# Shaping a minibinder for an SRPBCC protein

The target is an SRPBCC family protein from Prosthecochloris. Its site is a helical stretch of hydrophobic and polar residues, flanked by strands and loops.

Target sequence: MAVEIKSSITRKIELGTDFDTVFGLLEDPPATARYFPKLENMEKLGDNSWRWDMERIGLGSVTFLKLSFNCRYRIERNKGVISWEPLDRDDRATIEGRLTVTTTDNGCRLDIESSGTGRLKLPAELEPILTSLATMVAEHLVDRFLHNIRDALNE

Starting binder, 68 residues: MPSEKRKKEIIKMAKIILELWADFAEENGATEEDLDILEKGVEDAEKKDPDFVEGLDEQVKKLRKKLQ

Computed backbone of the complex, before any changes:
């Protein structure tokens, strides 16, 4: 009586801002997270570890689902990479991802890769419909994240 | 082997998930591609259990009309 939902998304955006400015904006996990819609709070769990507390999913006053993800971060400026991975891959909900900043002729390119899993106590027959919902949400959140970053850079 | 009670519960949950989808789409926008993906998901669910479900197709049609 359980269903496992998986999603992944890769997106990129061209920016007219230099590497140091873009990477400087993104290298602080809580500061970066504010550009991710529906992420209510980042709680520090330890050195380089954070909990993502997501906005609840529900109808009216009834909460259907409230998700949190416990992640370990790694900042690799020499490679232009900021990444996060689950502290425990056996958690019922996980998210992992990577931001890559690459210098270009006109500024830089920001690439995002994001993957998530969720194990829900719901009938397996619902998996295709749940996957459709998760896909739409993931695409929206990542697209808004990239546009929010560009807006913050006054582009 | 699923009982009629179980099938009714699953259909009810599916309709709740469609309501959640609609709420998100109304607040944030949905494209024609998003609706196509939802329709595919409903079709795939029906293939897994053909007795599953009058009413889901109707709800998807209502969502497409509402979001136009």
């Amino acid at each position: 009586m359980a269903v496992e939902i998986k999603s992944s998304i890769t997106r990129k955006i061209e920016l007219g801002t230099d590497f140091d400015t873009v990477f400087g904006l993104l290298e602080d996990p809580p500061a970066t997270a504010r550009y991710f819609p529906k992420l209510e709070n980042m709680e520090k769990l330890g050195d380089n570890s954070w909990r993502w507390d997501m906005e609840r999913i529900g109808l009216g006053s009834v909460t259907f689902l409230k998700l949190s993800f416990n992640c370990r971060y790694r900042i690799e400026r020499n490679k232009g990479v900021i990444s996060w991975e689950p502290l425990d891959r056996d958690d019922r909900a996980t998210i992992e991802g990577r931001l890559t900043v690459t210098t270009t002729d006109n500024g830089c390119r920001l690439d995002i890769e994001s993957s998530g899993t969720g194990r829900l106590k719901l009938p397996a027959e619902l998996e295709p419909i749940l996957t459709s919902l998760a896909t739409m949400v993931a695409e929206h959140l990542v697209d808004r994240f990239l546009h929010n970053i560009r807006d913050a850079l006054n582009e | 082997m699923p009982s009629e009670k179980r099938k009714k519960e699953i259909i009810k949950m599916a309709k709740i998930i469609l309501e959640l989808w609609a709420d998100f789409a109304e607040e944030n926008g949905a494209t024609e591609e998003d609706l196509d993906i939802l329709e595919k998901g409903v079709e795939d669910a029906e293939k897994k259990d053909p007795d599953f479900v009058e009413g889901l197709d109707e709800q998807v049609k209502k969502l497409r009309k509402k979001l136009q």

Nothing here is measured: all structures and effects on binding are computed predictions. Each variant is compared with the parent, the best design so far. Substitutions are always in the binder.

## Helix 1 and the loop after helix 2

Q: Binder N28 rests against target H140 and hydrogen-bonds to it. Is N28→L a predicted upgrade for binding?

A: No, it's a large downgrade. The variant cannot be placed reliably on the target, suggesting that this position needs a polar group.

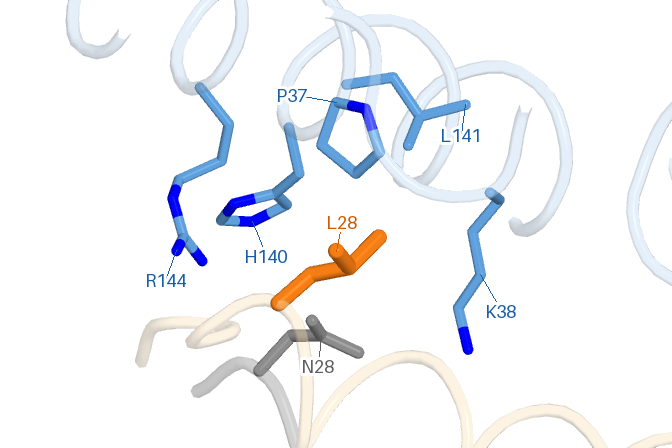
N28→L, old side chain gray and new orange, with target residues including K38, H140 and R144 in blue. Only one of the repeated predictions is pictured each time, with dashes for its possible hydrogen bonds; some don't hold up in repeat predictions, and the text doesn't count them.

Q: Binder loop residue V53 has no lasting target contact. Would V53→F help or hurt the modelled interaction?

A: Help, and it joins the parent. F53 makes no stable contact either, but its neighbour F52 now meets target E125, so the benefit may be indirect.

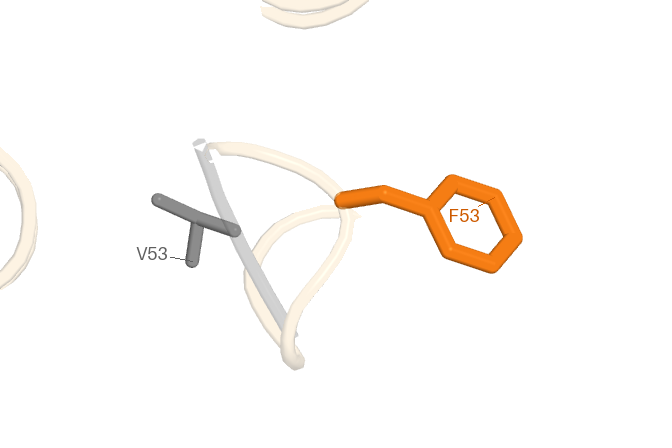
V53→F, with no target residue near enough to draw.

Q: Binder L20 lies against target G58, L59 and F64, while W21 covers target L133 and M136 and hydrogen-bonds to S132. L20→I + W21→A would impair recognition: true?

A: Not true; predicted recognition improves, and both are kept. I20 retains L59 and F64, while A21 only grazes L133 and M136. Binder I17 gains target L133, and the binder's G41 backbone bonds to S132. Removing the bulky ring may let the helices settle, though neither substitution is tested alone.

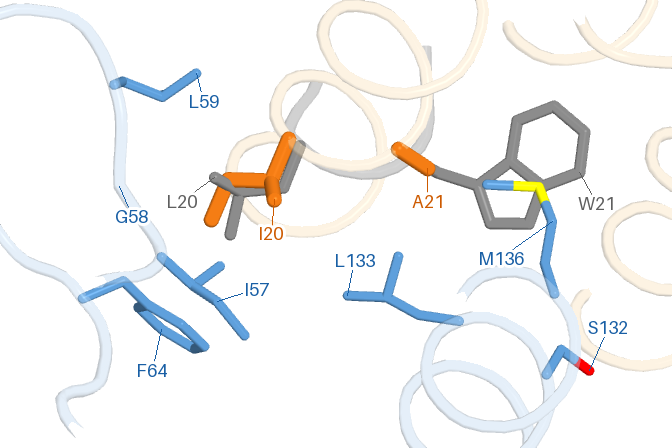
L20→I + W21→A near target L59, F64, L133 and M136.

Q: Binder E27 forms a salt bridge with target K38, and N28 now hydrogen-bonds to target R144. Briefly, E27→W + N28→L and predicted binding?

A: Impairs it greatly. W27 meets target K38 and I57, and L28 meets V137, H140 and L141. The added packing apparently cannot replace the polar side-chain pairings.

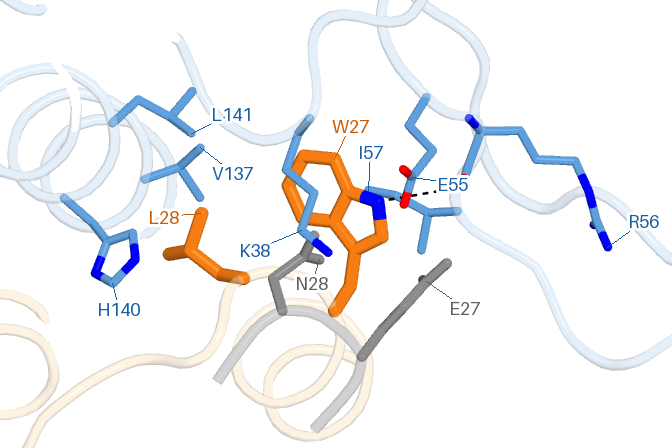
E27→W + N28→L near target K38, I57, V137 and H140.

## Helix 2 and its neighbours

Q: Binder V42 grazes target I129, and D44 leans on target P128. Is V42→W + D44→L an upgrade on the parent?

A: No, it's a predicted downgrade. Both new side chains pack against those same partners, but binder I17 loses target L126, I129 and L133. Extra bulk may displace helix 1.

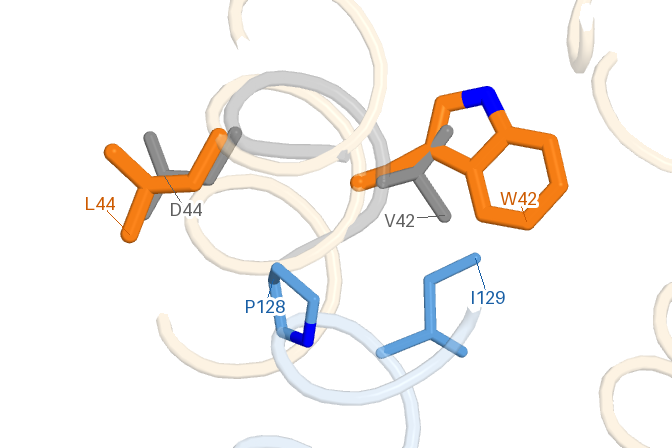
V42→W + D44→L beside target P128 and I129.

Q: Binder L38 and K48 lightly touch target S132 and E127, respectively. Would L38→Q + K48→H help or hurt the interaction?

A: Hurt, in the prediction. Q38 bonds to the S132 backbone and meets target M136, while H48 has no regular partner. Losing a hydrophobic side chain or a positive charge may outweigh the new bond.

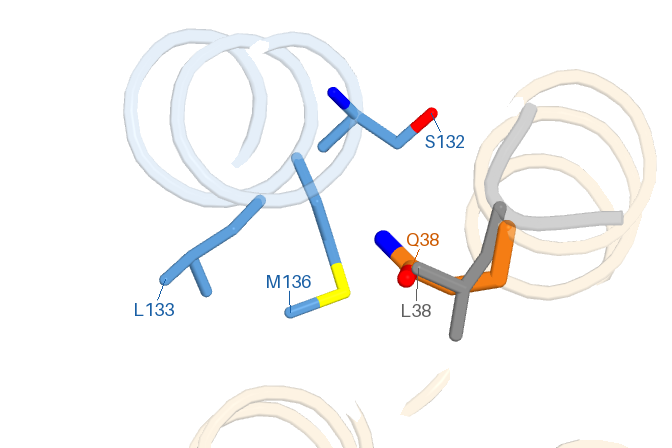
L38→Q beside target S132, L133 and M136.

Q: Binder I37 sits against target S132 and T135, and K48 skims target E127. I37→N + K48→Y would impair recognition: true?

A: True, modelled recognition suffers. N37 keeps a backbone hydrogen bond to S132 but loses the packing, and Y48 finds no partner. The missing isoleucine surface is one plausible cause.

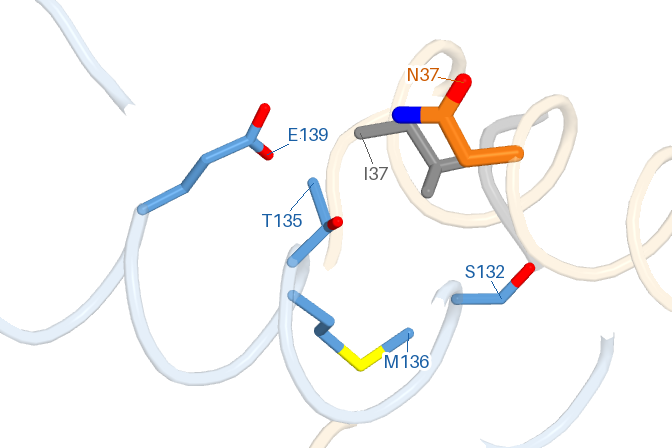
I37→N near target S132, T135, M136 and E139.

Q: In binder helix 1, I16 grazes target L59; in helix 2, D34 touches target M136 near the like-charged E139. Briefly, I16→F + D34→Q and predicted binding?

A: Improves it, and both enter the parent. F16 packs against target L59 and F64, and Q34 against M136 and E139. Better hydrophobic coverage, less repulsion or both could be responsible.

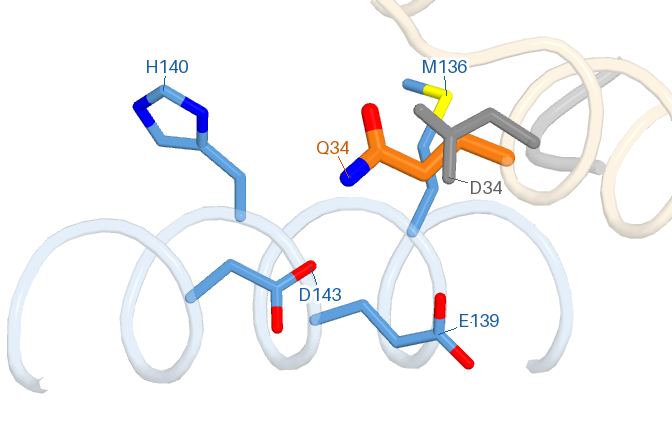
D34→Q near target M136, E139, H140 and D143.

## The N-terminus and the interface edge

Q: Neither P2, near the binder's N-terminus, nor D36, in helix 2, holds a target contact. Is P2→L + D36→E an upgrade?

A: No, it's a computed downgrade. Neither new residue engages the target, and although the binder's I37 and G41 backbones gain bonds to target S132, the contacts don't explain the decline.

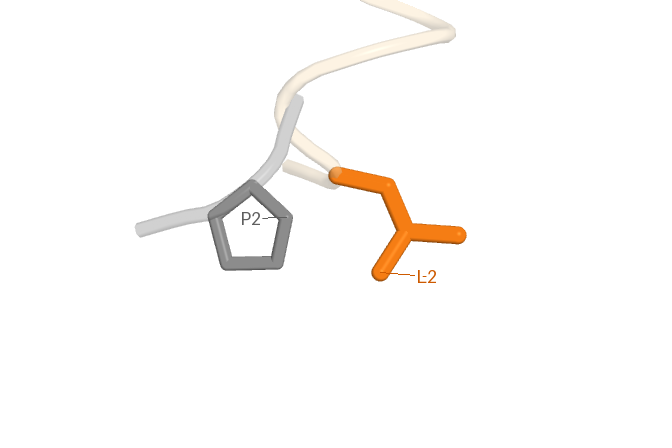
P2→L, with no target residue within drawing range.

Q: Binder R6, in helix 1, forms a salt bridge with target E125, while P2 has no partner. Would P2→L + R6→E help or hurt predicted binding?

A: Neither, really, so the parent stays. The bridge disappears and L2 brushes E125, suggesting that this charge pair is dispensable.

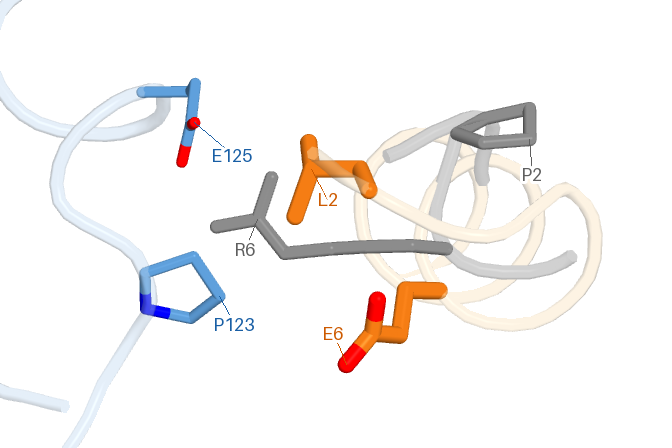
P2→L + R6→E near target P123 and E125.

## Small residues facing the target helix

Q: Binder G41, in helix 2, lightly touches target P128, I129 and S132. G41→S would impair recognition: true?

A: True, predicted recognition declines. S41 holds no lasting contact, and binder E33 loses its salt bridge to target R11. Even a small side chain may shift how the helices meet.

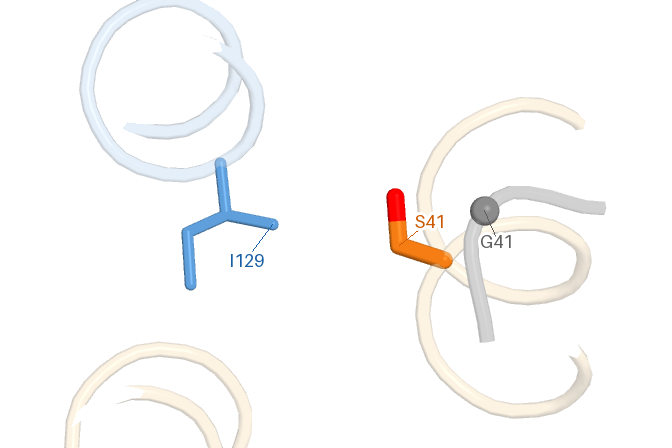
G41→S beside target I129.

Q: Binder A21 skims target L133 and M136, and L56, in helix 3, skims target I129. Briefly, A21→N + L56→T and modelled binding?

A: Impairs it severely. No dependable bound arrangement emerges. Both substitutions put polar groups near hydrophobic residues, so either could contribute.

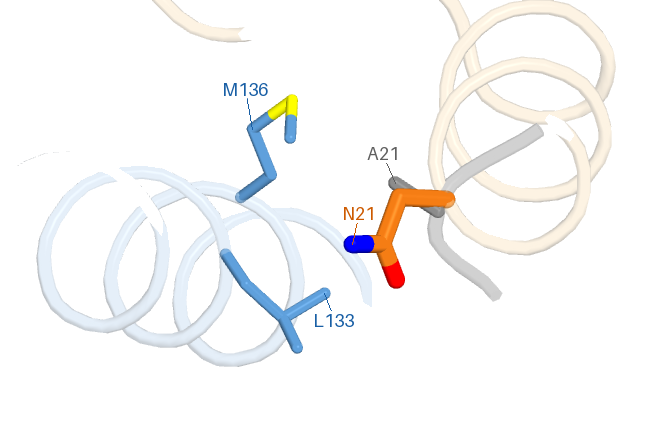
A21→N beside target L133 and M136.

Q: Binder A14, in helix 1, just reaches target L126 and I129. Is A14→L an upgrade?

A: No, it's a large predicted downgrade. The binder's placement becomes uncertain, probably because leucine needs more room than this spot offers.

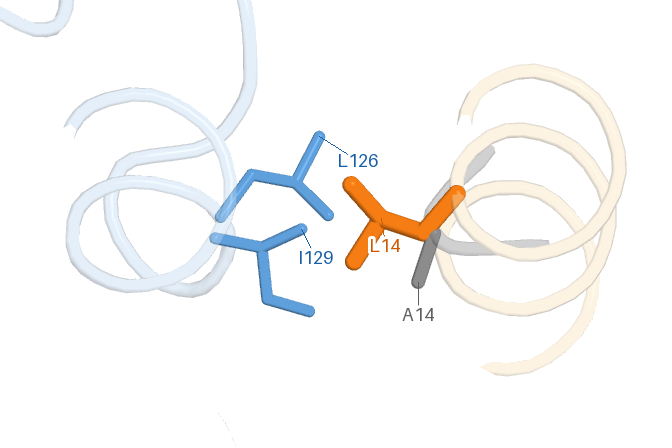
A14→L beside target L126 and I129.

Q: Binder A21 still grazes target L133 and M136. Would A21→N alone help or hurt?

A: Hurt, and badly, in the prediction. N21 packs against both residues, likely burying an amide without the hydrogen bonds it needs. This substitution is damaging even without L56→T.

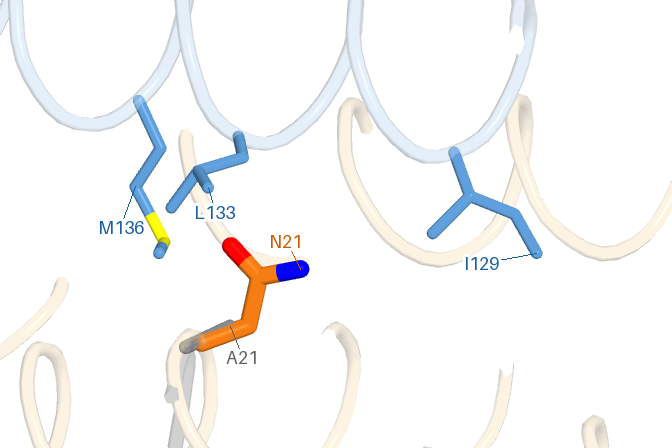
A21→N near target I129, L133 and M136.

## The periphery and the face of helix 2

Q: Binder M1 and P2 have no stable target contacts. M1→H + P2→L would impair recognition: true?

A: Not true; predicted recognition stays steady, and the parent is retained. H1 remains free and L2 only brushes target E125, probably too lightly to matter.

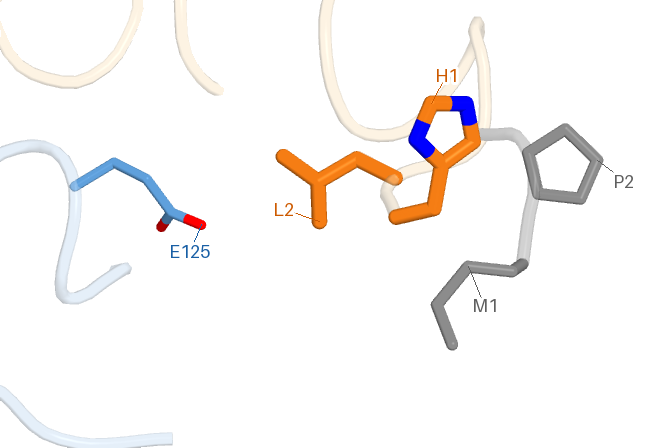
M1→H + P2→L near target E125.

Q: Binder E33 pairs with target R11 close to the acidic E139, and G41 skims target P128, I129 and S132. Briefly, E33→R + G41→S and computed binding?

A: Impairs it. R33 bridges to E139 instead, S41 grazes I129 and S132, and binder I37 loses its packing against target S132 and T135. Since G41→S is unfavorable alone, the charge reversal's own effect is unclear.

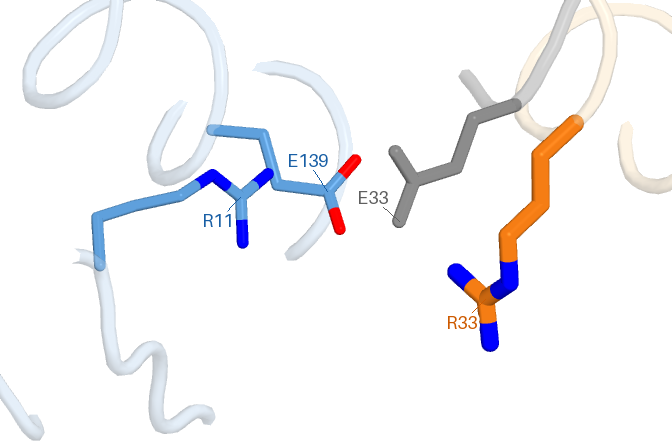
E33→R near target R11 and E139.

Q: Binder G41 skims the same three residues, and F53 by now rests on target E125 and L126. Is G41→M + F53→V an upgrade?

A: No, it's a steep predicted downgrade. M41 presses on target I129 and S132, while V53 loses the phenylalanine's contacts. Crowding at 41 may compound the reversal of an earlier gain.

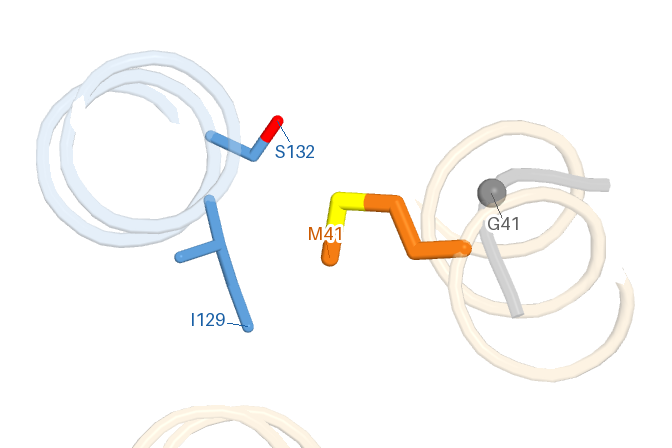
G41→M beside target I129 and S132.

Q: Binder K62, in helix 3, has no regular target partner. Would K62→Q help or hurt modelled binding?

A: Neither, really, and it is not kept. Q62 also stays off the target, which probably explains the indifference.

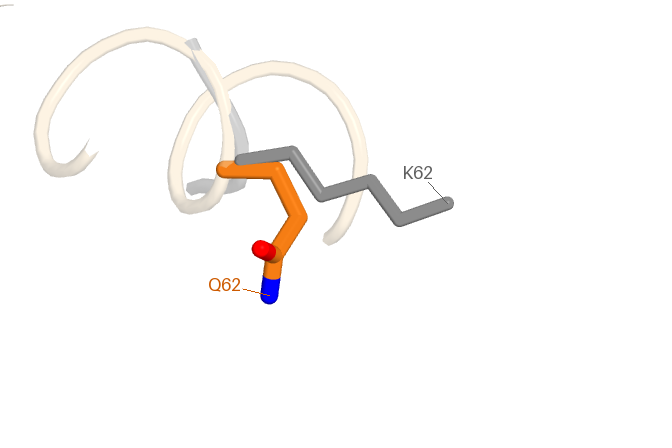
K62→Q, with no target residue close enough to show.

Q: Binder V42 grazes target I129, and loop residue D49 grazes target E125. V42→I + D49→Y would impair recognition: true?

A: Not true; predicted recognition is about level, and the parent stands. Y49 packs against E125, but I42 has no lasting contact and binder F16 loses target F64. Gains and losses may cancel.

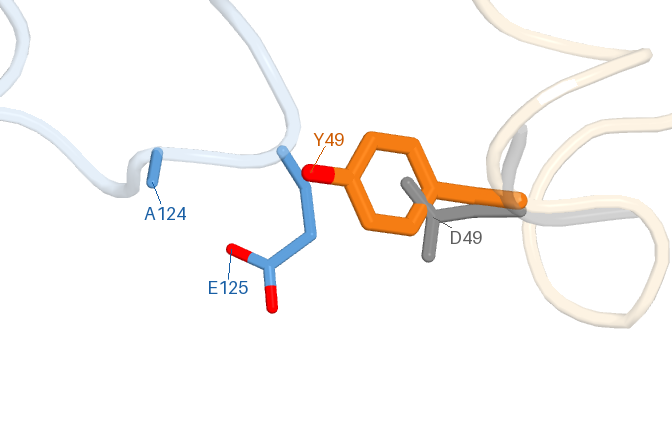
D49→Y beside target A124 and E125.

## The whole interface

The best design carries I16→F + L20→I + W21→A + D34→Q + V53→F. It is predicted to bind far better than the start, with a confidently modelled interface.

Its sequence: MPSEKRKKEIIKMAKFILEIAADFAEENGATEEQLDILEKGVEDAEKKDPDFFEGLDEQVKKLRKKLQ

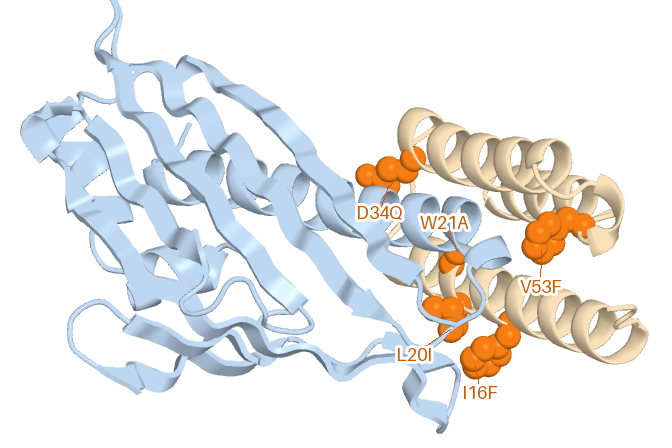
The final complex, target pale blue and binder pale orange, with side chains that differ from the start as orange spheres.

The predictions favor a hydrophobic face on helix 1. Binder I10, M13 and I17 cover the patch around target L126, binder F16 and I20 meet target F64, and binder F24 meets target M136, V137 and H140. Beyond that helix, they favor hydrophobic I37 against target S132 and T135, and aromatic F53 beside target E125 and L126.

Polar side chains appear to suit the edge: binder N28 hydrogen-bonds to target K38 beside H140, and neutral binder Q34 lies against target E139. Where the helices approach closely, the predictions favor small binder residues, namely A14, A21 and G41. They argue against bulk at 14 or 41, a polar amide at 21 and leucine at 28, even where such substitutions add contacts.